Designing a minibinder against a DUF4304 domain-containing protein from Pseudomonadota

Target, DUF4304 domain-containing protein (possibly one domain of a longer chain): MGNTTELRREIKRVFVPFAEVRGFNLDQRHSPQFFEFRRIIDGELHLFDIQWEKYGKPRFVVNFGKSPAEGVEFNGEMLSPDQVSPAHCSVKGRLQPGKGRMTSSWFRQDKPLFVRLLSRESLYPPGQVVGQLIALFPELEAYWRGSGNTGSHLRLFQLPLSEKRNAV
Starting binder, a 67-residue minibinder: MTLEELKQRVEALEPQLTTELLRRVHAGMLDAYDAYMAGYDKEAEEDFFADLYGAYEGLRGLIRASQ

This is the structural model for those sequences.
Amino acid sequence: MGNTTELRREIKRVFVPFAEVRGFNLDQRHSPQFFEFRRIIDGELHLFDIQWEKYGKPRFVVNFGKSPAEGVEFNGEMLSPDQVSPAHCSVKGRLQPGKGRMTSSWFRQDKPLFVRLLSRESLYPPGQVVGQLIALFPELEAYWRGSGNTGSHLRLFQLPLSEKRNAV
Amino acid sequence: MTLEELKQRVEALEPQLTTELLRRVHAGMLDAYDAYMAGYDKEAEEDFFADLYGAYEGLRGLIRASQ
């Protein structure tokens, strides 16, 4: 049992149905560290994943991307749509609860140091964390629709970065 | 800015700690720094830096509110 058990359960209980109503399919086949979501609309593959913190802290980042519906070529291999992840996309990014690279990259139950020093409780409830993700999800929908300015909680990357750098 | 430079900035706030709350928060931040350095994990440094930086800015805010 890791520290992520309740948060993973809440994601599956609340967020997965929320995403499924919007046409996404959850894929967990590749790694316990990633919950991958994919949908195809009008010849485009919309994708995001929930990447869990590697040491079992109750926190995750949300990576996203967009590609052609037929898949992408990556490092000389043609990836079918069900093999594509945000890391394979030429345009990709992260949905973050805070603004800017230095201030917040994680959706998390474990309170930041400052909050812990002012509070007796060590964890936010899992429902609060999932609620924050749901509240910010419209920024991803706007991104995929191409509806203008990128929302303030989206960070775009020009080049692929290793998965270990997602937390910055 | 390096983690060590951030720690120095936290230390430099000491003369401005006029309440017990401010001193308690400040001491807790330095205790967290010491605990991190005792179990040092290079892969966790960026996360710890972000945590300490947020606390530094928060403590500065509390100091300003106390003036």

Structures and binding effects here are all computed, not measured.

The binding site joins two surfaces on the target. One is a greasy helical stretch: Leu113, Phe114, Leu117 and Leu118. The other is a set of loops rich in positive charge, with Lys57, Arg59, Arg101 and Arg108 beside Glu53, Tyr55, Met102, Thr103, Trp106 and Pro112. In the starting model, binder helix 2 lays Val25, Met29 and Ala32 against the greasy helix. Helix 3 adds Ala55 and Leu62 there, sets Phe49 on Met102, and points Asp47 and Asp51 at target arginines. Glu43, in the loop before helix 3, pairs with target Lys54 and hydrogen-bonds to Tyr55. This is the first working design; each variant below is compared with the working design of its moment.

1. This variant combines E43L, D51P and L52F. Glu43 holds Lys54 and Tyr55. Asp51, on helix 3, forms salt bridges with Arg108 and Arg116, packs against Pro112 and Leu113, and hydrogen-bonds to the backbone of Leu113. Leu52 only grazes Leu113. The three edits are predicted to make the binder bind the target worse, so the working design stands. The model does not place the new side chains reliably. Losing the acid that faces two arginines may contribute, but the edits cannot be separated.

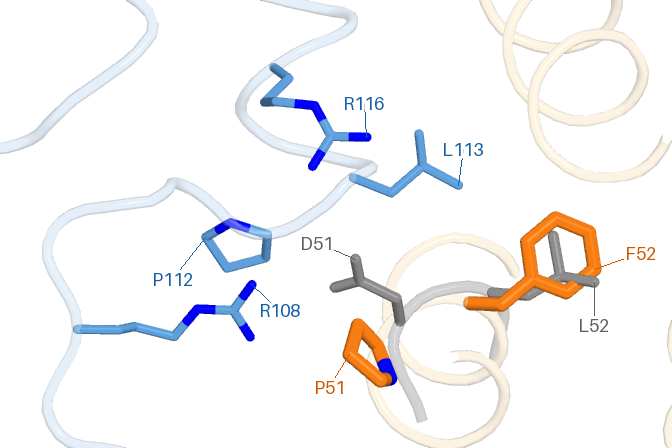
The old side chains are gray, the new ones orange and the target's residues blue: D51P and L52F near Arg108, Pro112, Leu113 and Arg116, with the variant laid onto the earlier design's pose. Here and below, any dashes link polar atoms that lie close in one sampled model; only those that persist from model to model count as bonds in the text.

2. A50H changes a helix 3 residue that makes only slight contact with target Met102. The predicted change in binding is essentially none, and the edit is not carried forward. His50 finds no lasting partner on the target. The old alanine contributed little here, so there was probably little to lose.

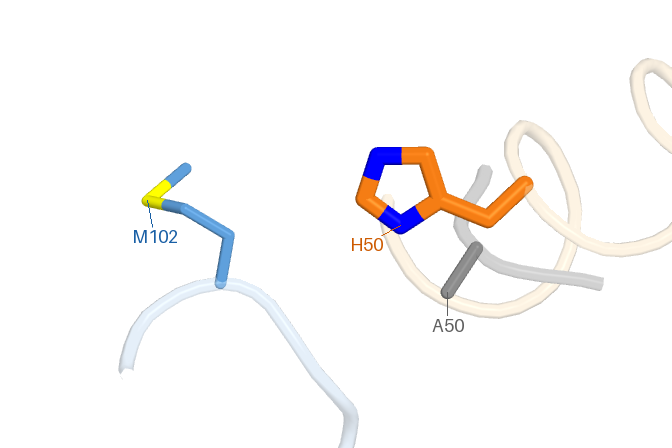
A50H beside target Met102.

3. A55V enlarges a small helix 3 residue that sits against Leu113 and Phe114. Relative to the working design, predicted binding deteriorates sharply, and Ala55 is kept. The pose of Val55 is too uncertain to read contacts from. Valine is just as greasy as the site, so the likelier problem is its size.

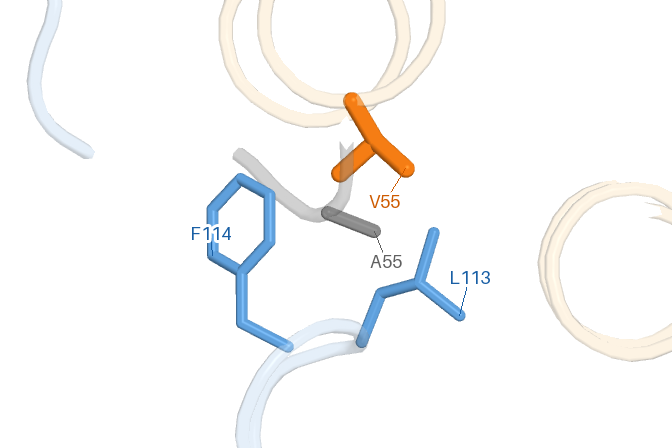
A55V against target Leu113 and Phe114.

4. V25S acts on helix 2, where Val25 covers Phe114 and Leu117. By prediction it is an affinity-reducing change, and the working design keeps its valine. No trustworthy contacts can be given for Ser25. The probable reason is polarity: a small hydroxyl side chain offers little to an aromatic ring and a leucine.

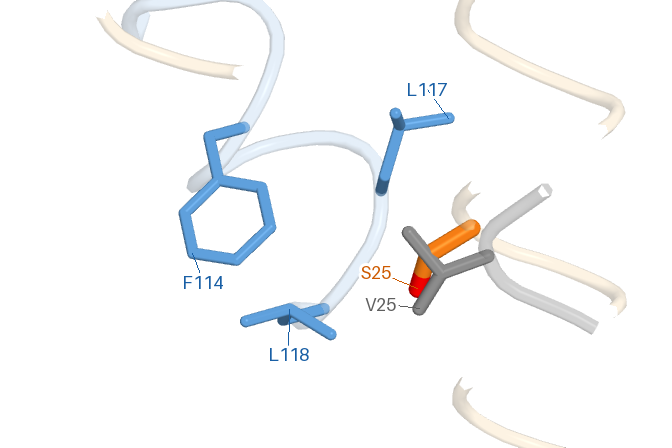
V25S near target Phe114, Leu117 and Leu118.

5. Here D41N, A55D and L62S come together. Asp41, in the loop, lightly touches Tyr55; Ala55 packs on Leu113 and Phe114; Leu62, further along helix 3, packs on Phe114. Adding these edits should make binding much weaker, and none is kept. The new contacts are unresolved. Two of the edits put polar groups against greasy target residues, a plausible cause, though the shares of the three are unknown.

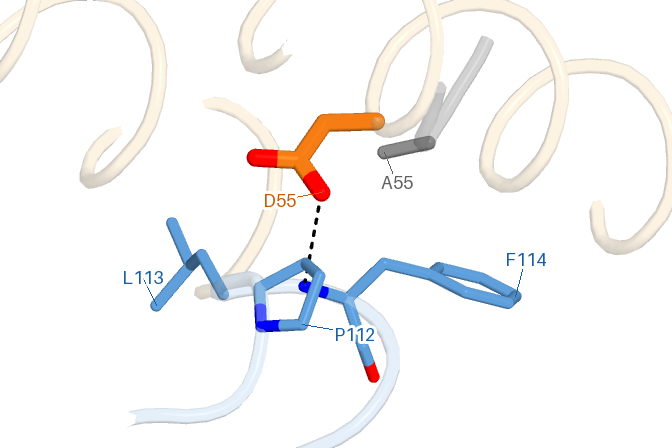
A55D near target Pro112, Leu113 and Phe114.

6. The next variant carries G28S, E46K and D47E. Gly28 brushes Leu117, and Glu46 has no stable partner. Asp47 forms a salt bridge with Arg59 and both packs on and hydrogen-bonds to Trp106. The trio leaves a far weaker binder, according to the prediction, and the working design is unchanged. The modelled positions of the new residues are unreliable. D47E preserves the charge, so charge loss at 47 cannot be the explanation; E46K, which adds positive charge facing a basic site, may be part of it.

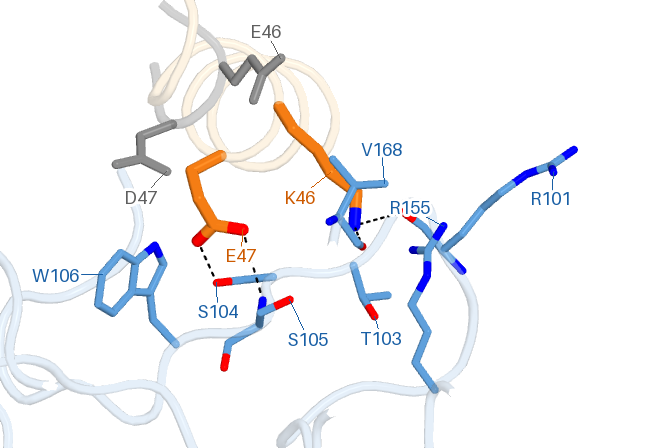
D47E and E46K near target Arg101, Thr103, Ser104, Ser105, Trp106, Arg155 and Val168.

7. V25W, E43W and F49I are tried together. Val25 packs on Phe114 and Leu117, Glu43 engages Lys54 and Tyr55, and Phe49 packs on Met102. The prediction is that this variant binds the target worse, and all three original residues remain. None of the replacements settles into a clear position, and the contacts do not show which edit does the harm.

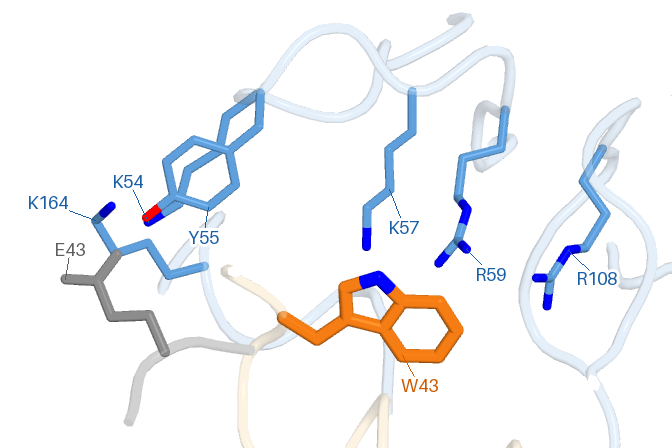
E43W near target Lys54, Tyr55, Lys57, Arg59, Arg108 and Lys164, with the variant laid onto the earlier design's pose.

8. R24W, G28V and A55I all add greasy bulk. Arg24 has no stable target contact, Gly28 barely reaches Leu117, and Ala55 lies on Leu113 and Phe114. The predicted change in binding is a large decrease, and the edits are dropped. The new contacts cannot be assigned. Ile55 is bulkier still than the valine that failed alone in variant 3, so crowding at 55 is a reasonable suspect, though not an isolated one.

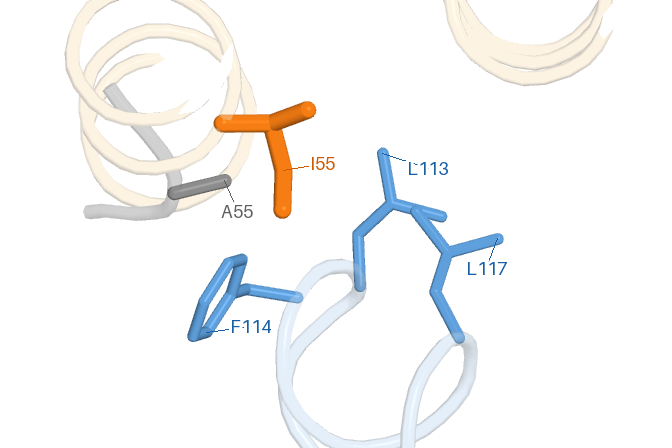
A55I near target Leu113, Phe114 and Leu117.

9. D47M, F49M and L59F alter three helix 3 positions. Asp47 engages Arg59 and Trp106, Phe49 covers Met102, and Leu59 just touches Phe114. Relative to the working design, predicted binding deteriorates, and the original trio stays. The model leaves the new side chains unsettled. Removing the negative charge near Arg59 and the aromatic ring over Met102 may both matter, but this variant cannot divide the blame.

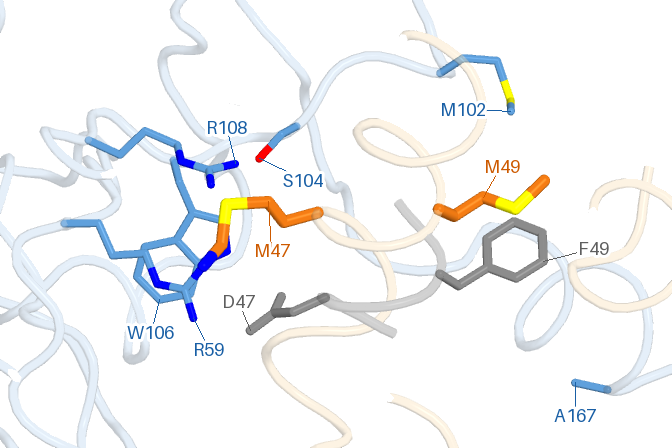
D47M and F49M near target Arg59, Met102, Ser104, Trp106, Arg108 and Ala167.

10. A32S, D47N and L62R are made at once. Ala32 packs on Leu113, Asp47 serves Arg59 and Trp106, and Leu62 rests on Phe114. The combination is predicted to be an affinity-reducing change, so the working design holds. There is no dependable view of the new contacts. The edits put polar or charged groups where greasy ones sat and neutralize an acid, which probably suits this site poorly as a set.

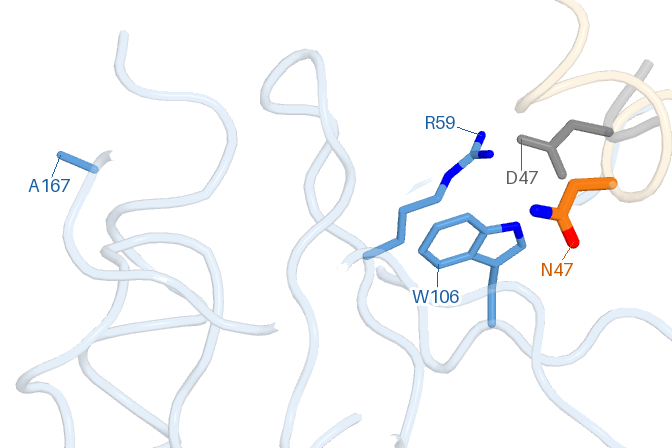
D47N near target Arg59, Trp106 and Ala167.

11. A32I tests size alone on helix 2, where Ala32 packs on Leu113. Adding it should make binding weaker, and the alanine is retained. Where Ile32 goes is unclear from the model. Isoleucine is fully greasy, so lack of room is the more likely trouble.

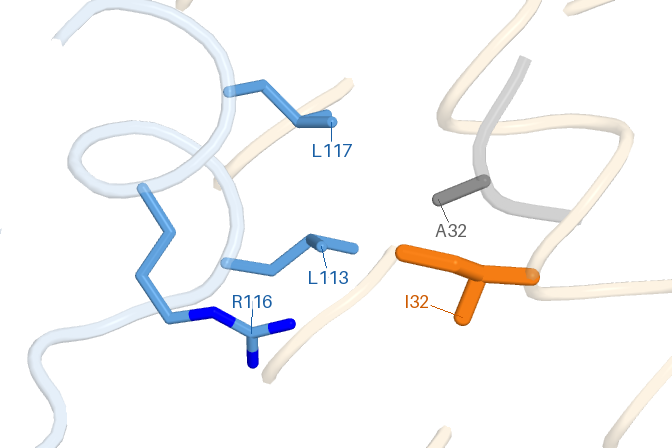
A32I near target Leu113, Arg116 and Leu117.

12. M29E places a negative charge in the middle of helix 2, where Met29 packs on Leu117. The edit leaves a much weaker binder, by prediction, and Met29 stays. Glu29 has no well-defined contacts. A charged group facing a leucine, with no basic partner evident, is a likely cause.

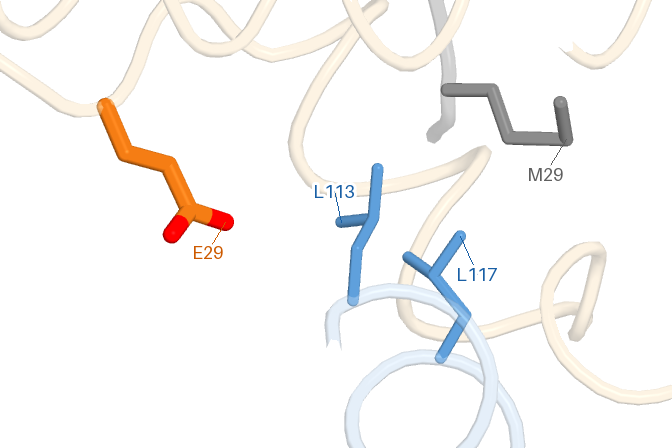
M29E near target Leu113 and Leu117, with the variant laid onto the earlier design's pose.

13. E43M replaces the loop glutamate that pairs with Lys54 and hydrogen-bonds to Tyr55. The variant is predicted to bind the target far better, and it becomes the working design. Met43 now packs along Lys57, while nearby Asp41 gains a salt bridge with Lys57 and Lys42 packs on Tyr55. There are costs: Asp47 loses its salt bridge with Arg59, and Asp51 loses Pro112 and its hydrogen bond to the Leu113 backbone. The flexible, greasy methionine probably suits the long lysine side chain, leaving Asp41 to answer its charge.

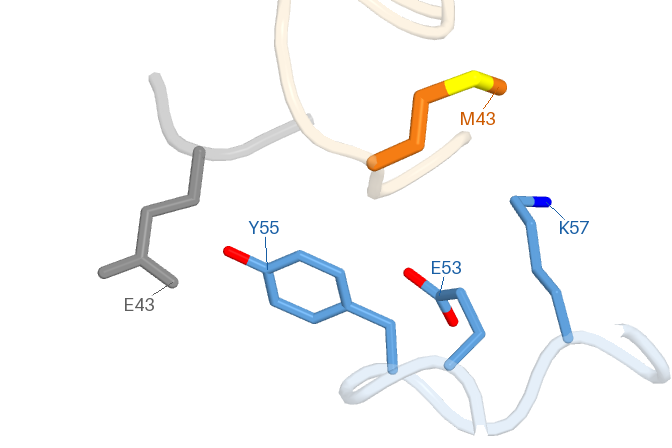
E43M near target Glu53, Tyr55 and Lys57, with the old binder laid onto the new pose.

14. M29L, D51E and G54E are added to that design. Met29 now only skims Leu113 and Leu117, Asp51 holds Arg108 and packs on Leu113, and Gly54 grazes Phe114. The predicted change in binding is an increase, and all three edits are carried forward. Leu29 packs on Leu117. Glu51 bridges to both Arg59 and Arg108, packs on Thr103 and hydrogen-bonds to the Leu113 backbone. Glu54 packs on Arg101, Met102 and Thr103, with hydrogen bonds to Thr103 and to the backbone of Met102 and Thr103. Phe49 and Ala50 also pack on Met102. Against this, Asp47 loses its hydrogen bond to Trp106 and sits near Glu53, a like charge. More acid beside a basic surface likely helps, but the gain belongs to the three edits jointly.

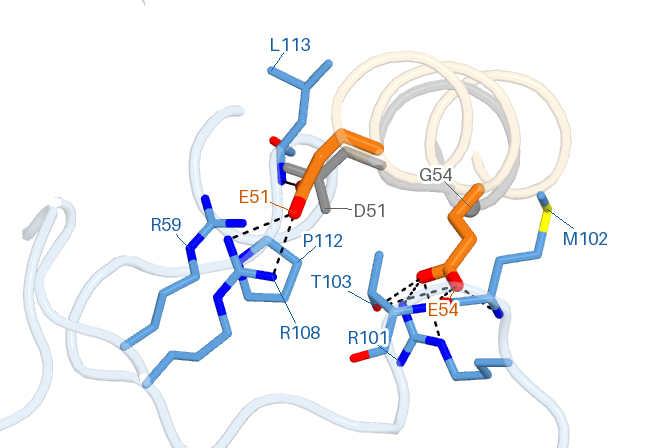
D51E and G54E near target Arg59, Arg101, Met102, Thr103, Arg108, Pro112 and Leu113.

15. E51L removes the new helix 3 acid, which holds Arg59 and Arg108, packs on Thr103 and hydrogen-bonds to the Leu113 backbone. Relative to the working design, predicted binding deteriorates severely, and Glu51 stays. Leu51 has no reliably modelled contacts. Leucine can answer neither arginine's charge, which probably explains the loss.

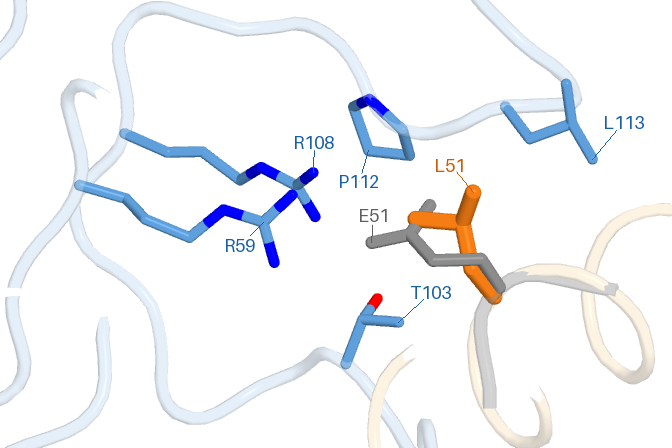
E51L near target Arg59, Thr103, Arg108, Pro112 and Leu113, with the variant laid onto the earlier design's pose.

16. M43E returns the loop residue to glutamate in the current background, where Met43 packs on Lys57. It is predicted to be a strongly affinity-reducing change, and the methionine is kept. Glu43 regains its salt bridge with Lys54, but Asp41 loses Lys57, Lys42 loses Tyr55 and Ala50 loses Met102. One new charge pair apparently does not repay those losses.

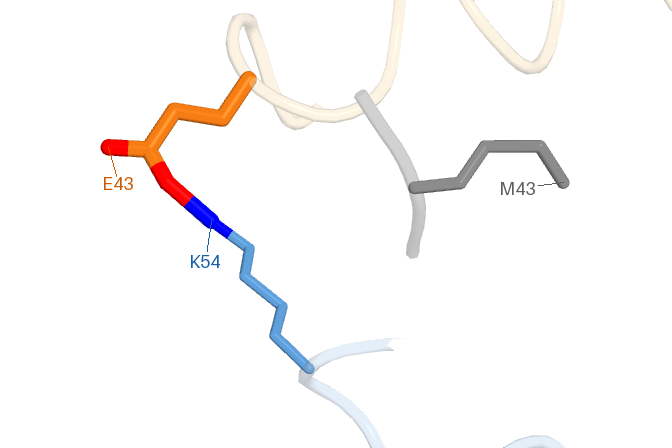
M43E near target Lys54, with the old binder laid onto the new pose.

17. A55H puts a larger, polar ring where Ala55 packs on Leu113 and Phe114. Adding it should make binding far weaker, so the alanine remains. The position of His55 is not settled. Its size is the simplest explanation, with polarity perhaps adding to it.

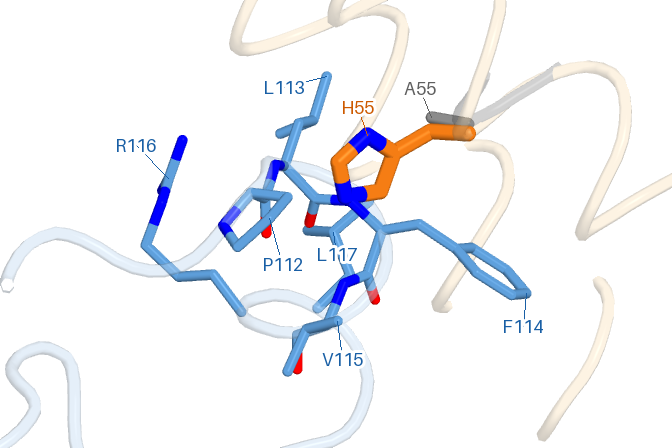
A55H near target Pro112, Leu113, Phe114, Val115, Arg116 and Leu117, with the variant laid onto the earlier design's pose.

The overall best is the variant from paragraph 14. It differs from the start by M29L, E43M, D51E and G54E, and is predicted to bind far better than the starting binder.

Final binder: MTLEELKQRVEALEPQLTTELLRRVHAGLLDAYDAYMAGYDKMAEEDFFAELYEAYEGLRGLIRASQ

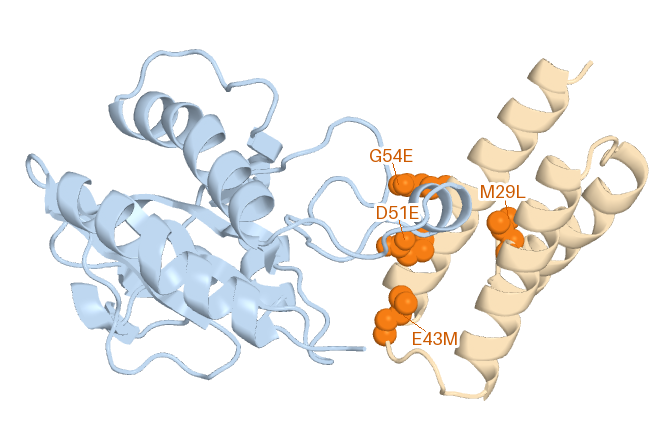
The whole final complex, with the target pale blue, the binder pale orange, and the side chains that differ from the start as orange spheres.

What this target wants from a binder, as the predictions have it, is a greasy, close-fitting face for its helix and acids for its arginines. Against Leu113 and Phe114, they favor alanine at binder position 55, where valine and histidine each fail alone, and at 32, where isoleucine does. Positions 25 and 29 favor medium-sized greasy residues: serine at 25 and glutamate at 29 both cost binding. Leucine at 62 and phenylalanine at 49 look worth keeping, though their replacements were tested only in combinations.

Toward the basic loops, an acid at 51 is strongly favored over leucine, and glutamate at 54 is promising but never tested alone. Aspartate at 47 is best left as it is, with less certainty, since its replacements always came with other edits. At 43, methionine beats glutamate in both backgrounds, so a salt bridge is not automatically the better choice. The predictions advise against bulk at 32 and 55, polar or charged groups facing the greasy helix, and the loss of the acid that faces Arg59 and Arg108.